Mutation trials on a minibinder against a pentapeptide repeat protein

The target was a pentapeptide repeat-containing protein from an unclassified Frigoribacterium.

Target sequence: MRVERPRWGSAELFDAELRSVHLVGGKIDFLNLRGARLTDVVIEGCTIGELDLGGVQALRVALVDCRIGTLDVTRASLSHTDLRTSDFSRIDGFEGLRGATIDELQLATFAPTMAAHLGLVVG

Starting binder, the first template: NNYELEPTLIRFLDDDGETIELTFRFRDGDEVKTETREIPAEDLAAYMTDEGKAELKRAAVAQ

Co-folded model of the target and the binder:
Amino acid sequence: MRVERPRWGSAELFDAELRSVHLVGGKIDFLNLRGARLTDVVIEGCTIGELDLGGVQALRVALVDCRIGTLDVTRASLSHTDLRTSDFSRIDGFEGLRGATIDELQLATFAPTMAAHLGLVVG
Amino acid sequence: NNYELEPTLIRFLDDDGETIELTFRFRDGDEVKTETREIPAEDLAAYMTDEGKAELKRAAVAQ
């Protein structure tokens, strides 16, 4: 008997322009927003294997109650962007998070990445 | 910005990772209407282009 959980697809939105859009729910392996322009966008309640925000220009974006395996923010420009309440297993291009809002749990979670980025050696 | 087609909600379906529900707002005559369609997740980018939005609006108005 083959018992597998459903495979999750990919959603391609590279270079898209999204204004006042709510992305909600479900599970997806790859959400590709590379190079997109996002204004007033909420991503809520999603389980995402890889979220590619590389090169994104974002204004007023929120990731709410999401579980994200890898968040790529390489060369992202994030303005008024809120990450609180979401869980991230890995963040690529950490410098791209400049200006984003995080909560205290996320601060603790991100501390090793921030230390490594600054060249700190933790022993 | 003339009430063409404006996507407002993209819902990822739990039981089919290859399908999403796209909700959008559009003008039909003097009315502003909202409709939802299931589309393949791989096609989402096409519906976010000006041409794709126009096609969706035309189909929605025709129904």
């Amino acid at each position: 008997m083959r018992v597998e959980r459903p495979r999750w697809g990919s959603a391609e939105l590279f270079d898209a322009e999204l204004r006042s859009v709510h992305l909600v729910g479900g599970k997806i392996d790859f959400l590709n927003l590379r190079g997109a322009r996002l204004t007033d966008v909420v991503i809520e309640g999603c389980t995402i294997g890889e979220l590619d925000l590389g090169g994104v220009q974002a204004l007023r974006v929120a990731l709410v109650d999401c579980r994200i395996g890898t968040l790529d923010v390489t060369r992202a420009s994030l303005s008024h962007t809120d990450l609180r309440t979401s869980d991230f297993s890995r963040i690529d291009g950490f410098e791209g998070l400049r200006g984003a809002t995080i909560d205290e749990l996320q601060l603790a979670t991100f501390a090793p990445t921030m230390a490594a980025h600054l060249g700190l050696v933790v022993g | 910005n003339n009430y063409e087609l404006e996507p407002t909600l993209i819902r990822f379906l739990d039981d089919d990772g290859e399908t999403i529900e796209l909700t959008f707002r559009f003008r039909d005559g003097d009315e502003v209407k909202t409709e939802t369609r299931e589309i393949p997740a791989e096609d989402l980018a096409a519906y976010m282009t000006d041409e794709g939005k126009a096609e969706l609006k035309r189909a929605a108005v025709a129904q």

Every structure and outcome here reflects a computed prediction of the interface, not a laboratory measurement.

Trial 1. F12A/A45I changed the binder's first strand and first helix. Phe12 had packed against target Leu23, Gly26, Ile28, Leu31 and Cys46 and made backbone hydrogen bonds with target Val24 and Gly26. Binder Ala45 had a backbone bond to target Glu12. The variant's predicted binding was far weaker than the template's. No reliable pose emerged. Losing the ring probably left a hydrophobic patch uncovered, although the branched isoleucine may also have contributed.

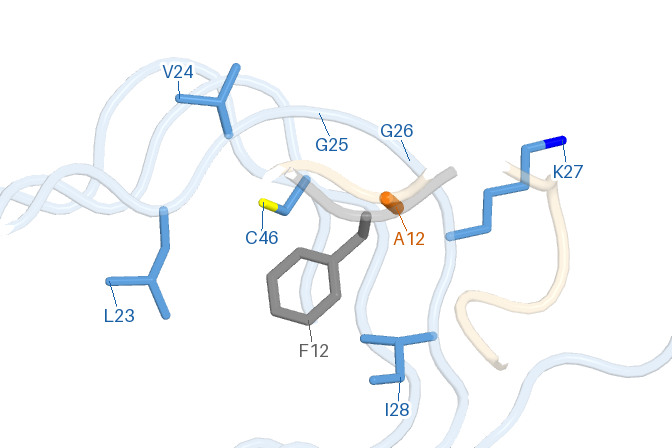
F12A overlaid on the template pose near target Leu23, Ile28 and Cys46, with the old side chain gray, the new one orange and target residues blue. Here and below, any dashes link polar atoms that lie close in one sampled model; the discussion ignores those that don't recur across predictions.

Trial 2. R11W/E18I replaced binder Arg11, which lay against target Val24, and loop residue Glu18, which grazed target Arg7 and Gly9. The effect on modelled binding was strongly detrimental. The binder could not be placed with confidence. Two charged side chains had become hydrophobic, which may have been a poor match for these surroundings.

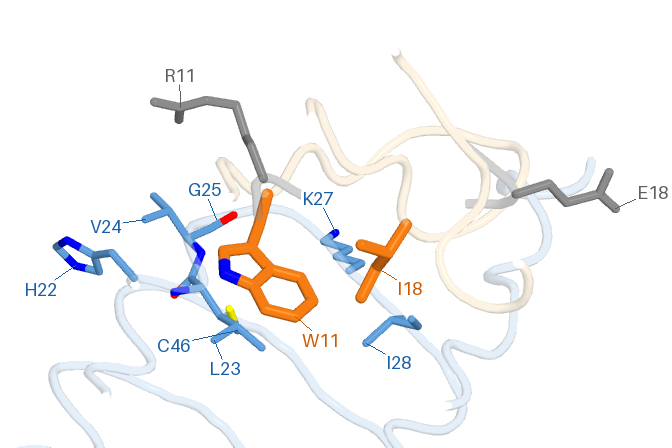
R11W/E18I overlaid on the template pose, with target His22, Val24 and Lys27.

Trial 3. R11L/F12Y altered neighbors on the binder's first strand, Arg11 beside target Val24 and Phe12 in the patch around target Leu23 and Ile28. With these mutations, predicted binding went down sharply. There was no dependable pose to inspect. Tyrosine's hydroxyl could be costly to bury among nonpolar groups, but its effect was not separated from that of removing the arginine.

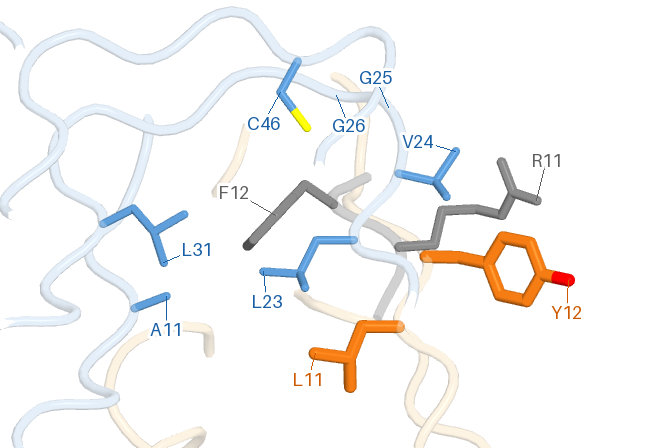
R11L/F12Y overlaid on the template pose, with target Leu23, Val24, Leu31 and Cys46.

Trial 4. L9Y/R11E changed two binder strand residues that rested on target Val24, with Leu9 also touching target His22. Binding was predicted to be weaker than the template's, a smaller drop than in the preceding trials. The pose was uncertain. A bulky ring and an acidic side chain perhaps covered the valine less well than leucine and arginine's long aliphatic stem.

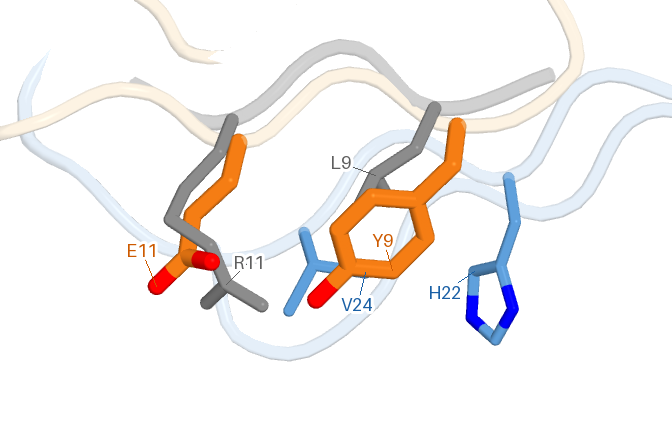
L9Y/R11E beside target His22 and Val24.

Trial 5. T8W/F12N replaced binder Thr8, whose backbone paired with target His22, and binder Phe12, whose ring met target Leu23 and Ile28. The computed effect on binding was severely detrimental. No trustworthy complex was obtained. Small, polar asparagine seemed a poor substitute in a hydrophobic patch, and giving up the strand-favoring threonine may have added to the loss.

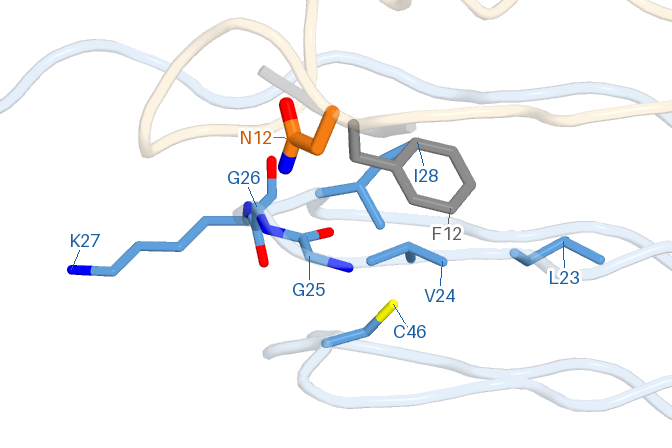
F12N overlaid on the template pose, with target Leu23, Gly26, Ile28 and Cys46.

Trial 6. L9Q/F12Y added polar groups at binder Leu9, which touched target His22 and Val24, and at binder Phe12, beside target Leu23 and Ile28. Predicted binding fell steeply. The new contacts could not be established. Both pairs containing F12Y had now fared badly, consistent with an unwelcome hydroxyl, though glutamine could also have weakened the nonpolar packing.

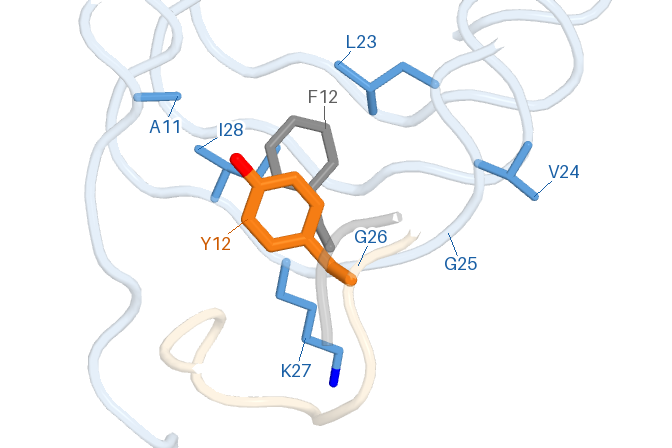
F12Y near target Ala11, Leu23 and Ile28.

Trial 7. D14H/E42N removed two acidic groups from the binder. Loop residue Asp14 had hydrogen-bonded to the backbone of target Gly26 and Lys27, while helix residue Glu42 only brushed target Ser10. The variant's expected binding was much weaker than the template's. Its placement was unresolved. Histidine plausibly could not reproduce the way a compact carboxylate accepts hydrogen bonds from a backbone.

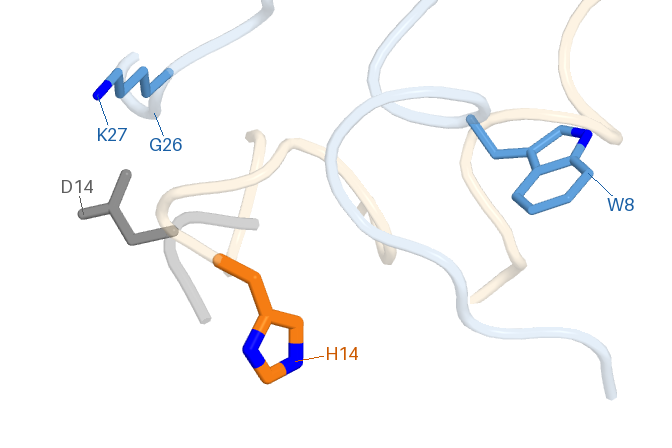
D14H beside target Trp8, Gly26 and Lys27.

Trial 8. D14Q/L44I changed binder Asp14, the partner of target Gly26 and Lys27, and binder Leu44, which leaned on target Leu13 from the first helix. The predicted effect on binding was very unfavorable. No reliable pose was found. The longer, neutral glutamine may have missed the aspartate's hydrogen bonds, and isoleucine, branched close to the backbone, may have fitted the helix less well.

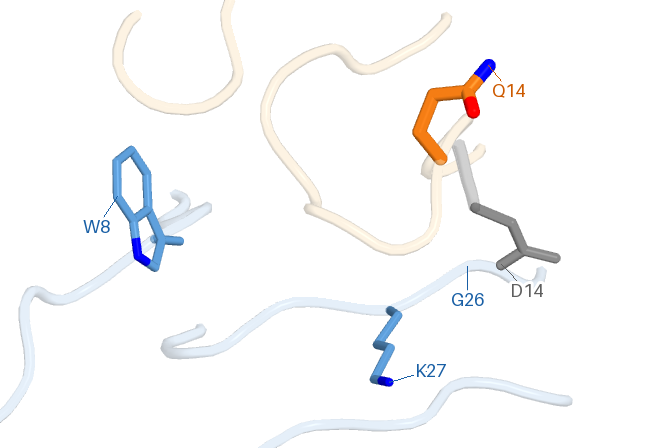
D14Q beside target Trp8, Gly26 and Lys27.

Trial 9. E42A/K57M replaced binder Glu42, in marginal contact with target Ser10, and binder Lys57, a second-helix residue with no consistent target contact. With this pair, computed binding dropped greatly. The binder had no clear placement, and the old contacts did not explain the loss. The starting design remained the template.

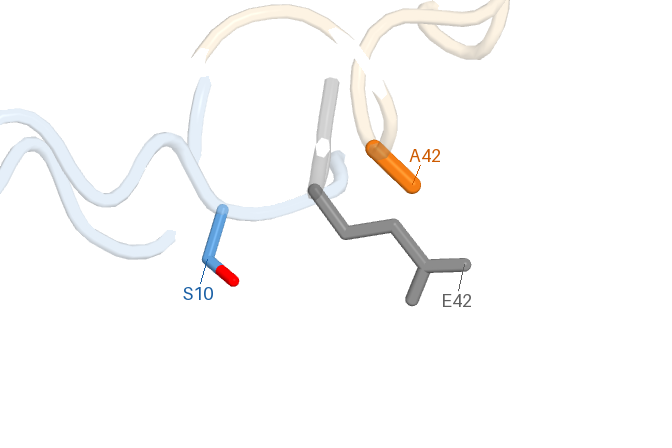
E42A near target Ser10.

Trial 10. E18K/I20V reversed the charge of binder Glu18, which grazed target Arg7 and Gly9, and shortened binder Ile20, a second-strand residue with no steady target contact. Predicted binding was far stronger than the template's, and this variant became the new template. Lys18 only brushed target Gly9, and Val20 stayed off the interface. Elsewhere, binder Ile10 gained packing against target Leu13. Binder Phe12 gained target Ala11 and Gly25, while losing its packing with target Gly26 and Leu31 and its backbone bond to Gly26. The benefit may have come indirectly from a shift in how the binder sat, and neither mutation could be credited alone.

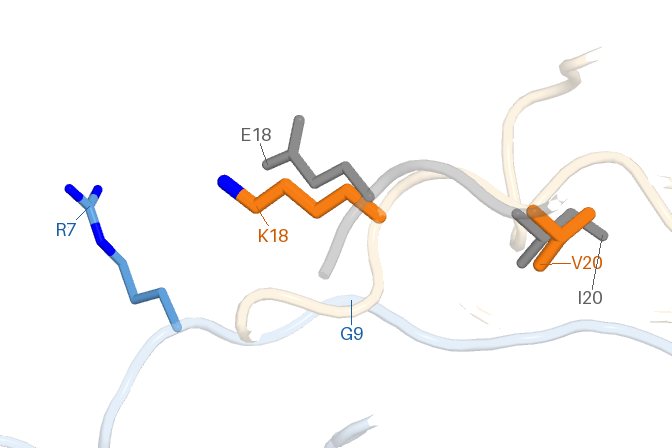
E18K/I20V with target Arg7 and Gly9.

Trial 11. T8H/A45P changed two binder residues that made backbone hydrogen bonds, Thr8 with target His22 and Ala45 with target Glu12. In this template the alanine also touched target Phe14. The effect on predicted binding was strongly detrimental. No dependable pose resulted. Proline lacks an amide hydrogen and restricts the backbone, so it could have broken the helix's bond to the target, though histidine's share was unknown.

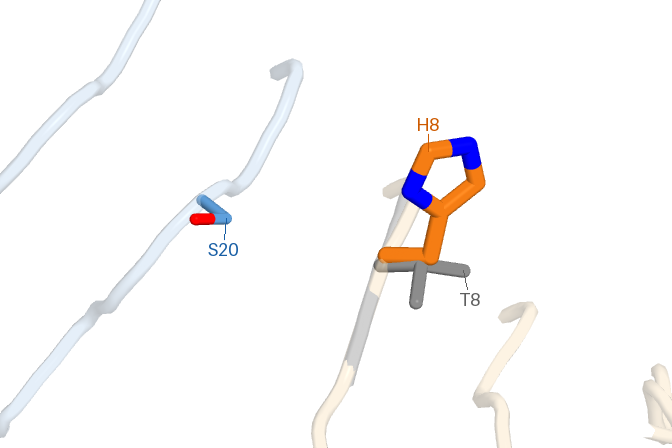
T8H near target Ser20.

Trial 12. R11M/A45Y replaced binder Arg11, now only skimming target Val24, and binder Ala45, next to target Glu12 and Phe14. Modelled binding went down by a wide margin. The complex was too uncertain to show new contacts. A tyrosine might not fit where the two backbones approached so closely, and the loss of arginine's charge may also have mattered.

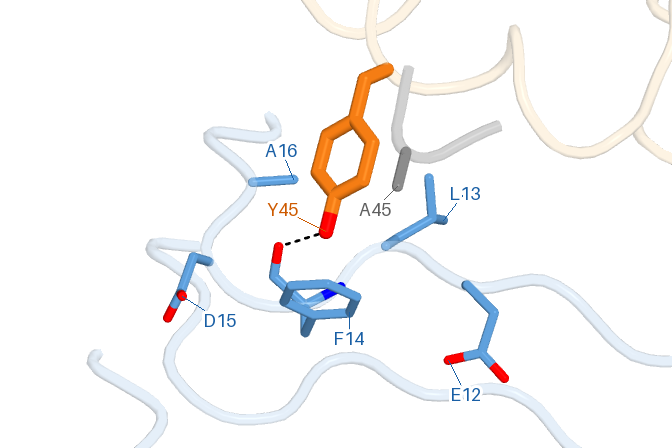
A45Y alongside target Glu12, Leu13 and Phe14.

Trial 13. L9N/D16S altered binder Leu9, packed against target His22 and Val24, and binder Asp16, a loop residue whose backbone bonded to target Gly9. The variant was predicted to bind far more weakly than the template. It could not be positioned reliably. Asparagine probably offered too little nonpolar surface, while serine could have changed the loop's preferred shape.

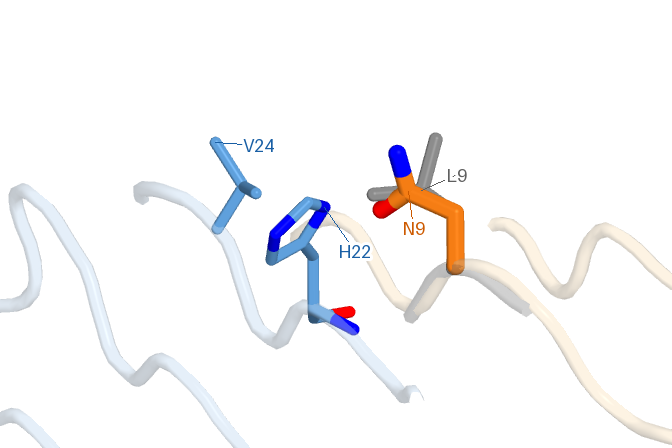
L9N overlaid on the template pose, with target His22 and Val24.

Trial 14. F12L/A45K replaced binder Phe12, which contacted target Ala11, Leu23, Gly25, Ile28 and Cys46, and binder Ala45, beside target Glu12 and Phe14. The computed effect on binding was heavily detrimental. No credible pose emerged. Leucine kept the hydrophobic character but perhaps lacked the ring's reach, or the long lysine may have crowded the helix contact.

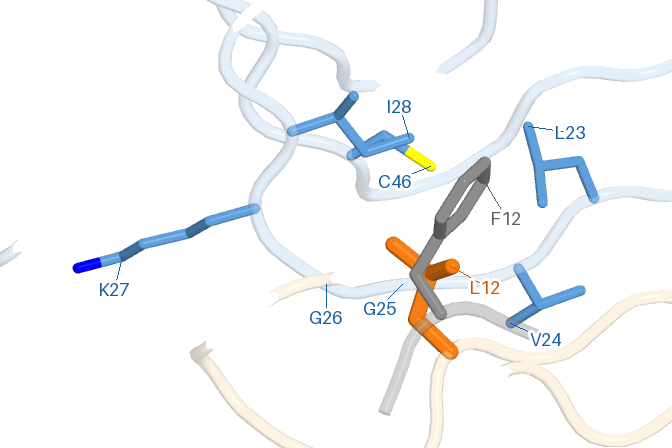
F12L near target Leu23, Gly25, Ile28 and Cys46.

Trial 15. D16L/E42R changed two acidic binder residues whose backbones were hydrogen-bonded to the target in this template, Asp16 to target Gly9 and Glu42 to target Ser10. With both mutations, predicted binding fell sharply. The pose was again uncertain. Since those bonds did not involve side chains, the cause was probably indirect, such as leucine disfavoring a turn that suited aspartate.

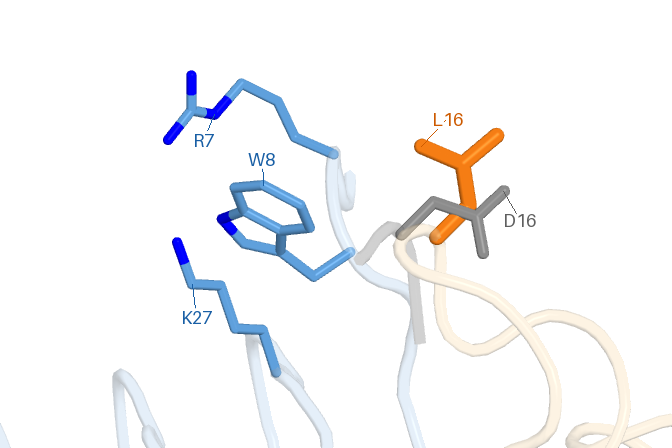
D16L near target Arg7, Trp8 and Lys27.

Trial 16. L9S/D15Y replaced binder Leu9, lying on target His22 and Val24, and binder Asp15, which lightly touched target Trp8 and Lys27 from the loop. Expected binding was far weaker than the template's. Ser9 traded the packing for a hydrogen bond to the backbone of target His22, and Tyr15 found no steady contact. Binder Ile10 lost target Leu13, and backbone bonds disappeared between binder Gly17 and target Lys27 and between binder Ala41 and target Glu12. The new polar contact apparently did not offset this wider loosening.

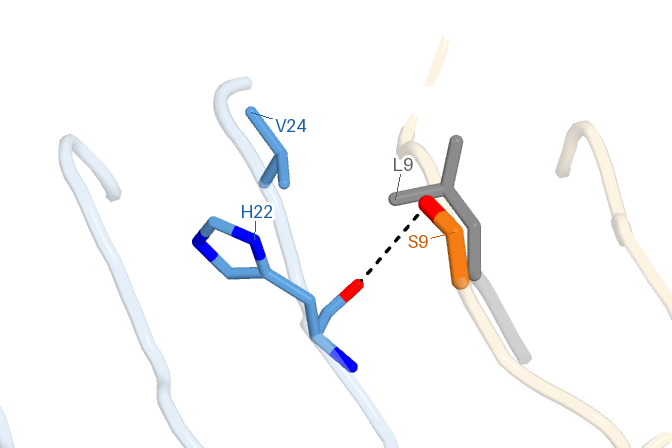
L9S beside target His22 and Val24.

Trial 17. L5P/P7S put a proline into the binder's N-terminal loop and removed one from the start of its first strand. Leu5 had no regular target contact, and Pro7 grazed target Arg19, Ser20 and Val21. The predicted effect on binding was strongly favorable, and the variant became the template. Pro5 stayed off the interface and Ser7 only brushed target Ser20, but binder Thr8 gained a backbone bond with that target serine. Binder Phe12 regained packing on target Gly26, while binder Leu9 lost target Val24 and binder Ile10 lost target Leu13 and Val21. Removing a proline from the strand plausibly let the pairing extend, although P7S was not tested alone.

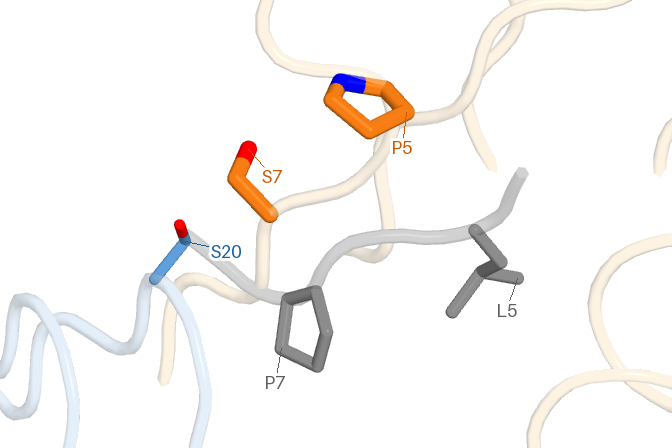
L5P/P7S near target Ser20, with the earlier binder overlaid on the variant's pose.

Trial 18. E4I/E42R replaced two binder glutamates with only glancing contacts, loop residue Glu4 near target Ser20 and helix residue Glu42 near target Ser10. Predicted binding stayed about level, and the template was kept. Ile4 made no steady contact, and Arg42 still grazed target Ser10. Both side chains appeared peripheral. This pointed toward D16L as the larger problem in trial 15, though the templates differed.

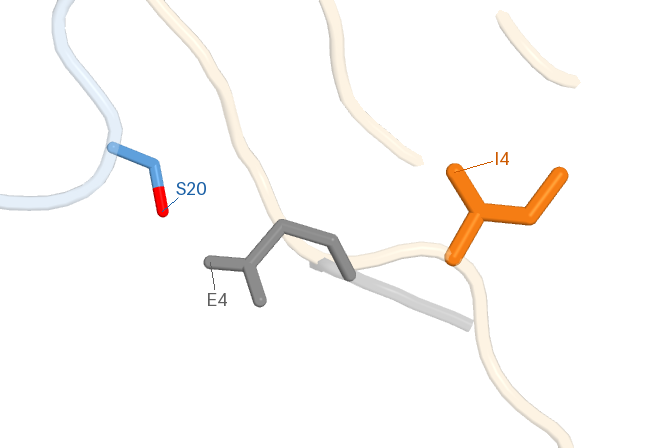
E4I near target Ser20.

The best design overall carried L5P/P7S/E18K/I20V. It had a confidently modelled interface and was predicted to bind far better than the starting binder.

Final sequence: NNYEPESTLIRFLDDDGKTVELTFRFRDGDEVKTETREIPAEDLAAYMTDEGKAELKRAAVAQ

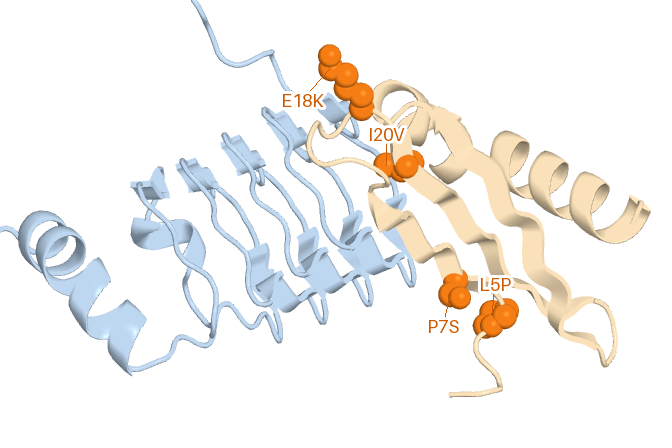
The final complex, with the target pale blue, the binder pale orange and side chains that differ from the start as orange spheres.

The predictions favored a binder whose first strand paired backbone to backbone with the target, through Thr8 with target Ser20 and His22, Ile10 with target His22 and Val24, and Phe12 with target Val24. Nonpolar binder side chains supported this pairing: Leu9 on target His22, Ile10 on target Leu23, and Phe12 against target Leu23, Gly25, Gly26 and Ile28. From the first helix, binder Met48 covered target Leu18, while the backbones of binder Asp16 and Gly17 held target Gly9 and Lys27, respectively.

On the binder, the predictions favored keeping phenylalanine at 12, leucine at 9, threonine at 8, arginine at 11, a small alanine at 45 and the aspartates at 14 to 16. They disfavored variants with smaller or more polar residues at 12, polar groups at 9, rings at 8, or bulk or proline at 45. All mutations came in pairs, so these preferences remained inferences. Both predicted gains came from residues at or beyond the edge of the interface, with the main contact residues retained, and the favored design had no proline at the start of its pairing strand.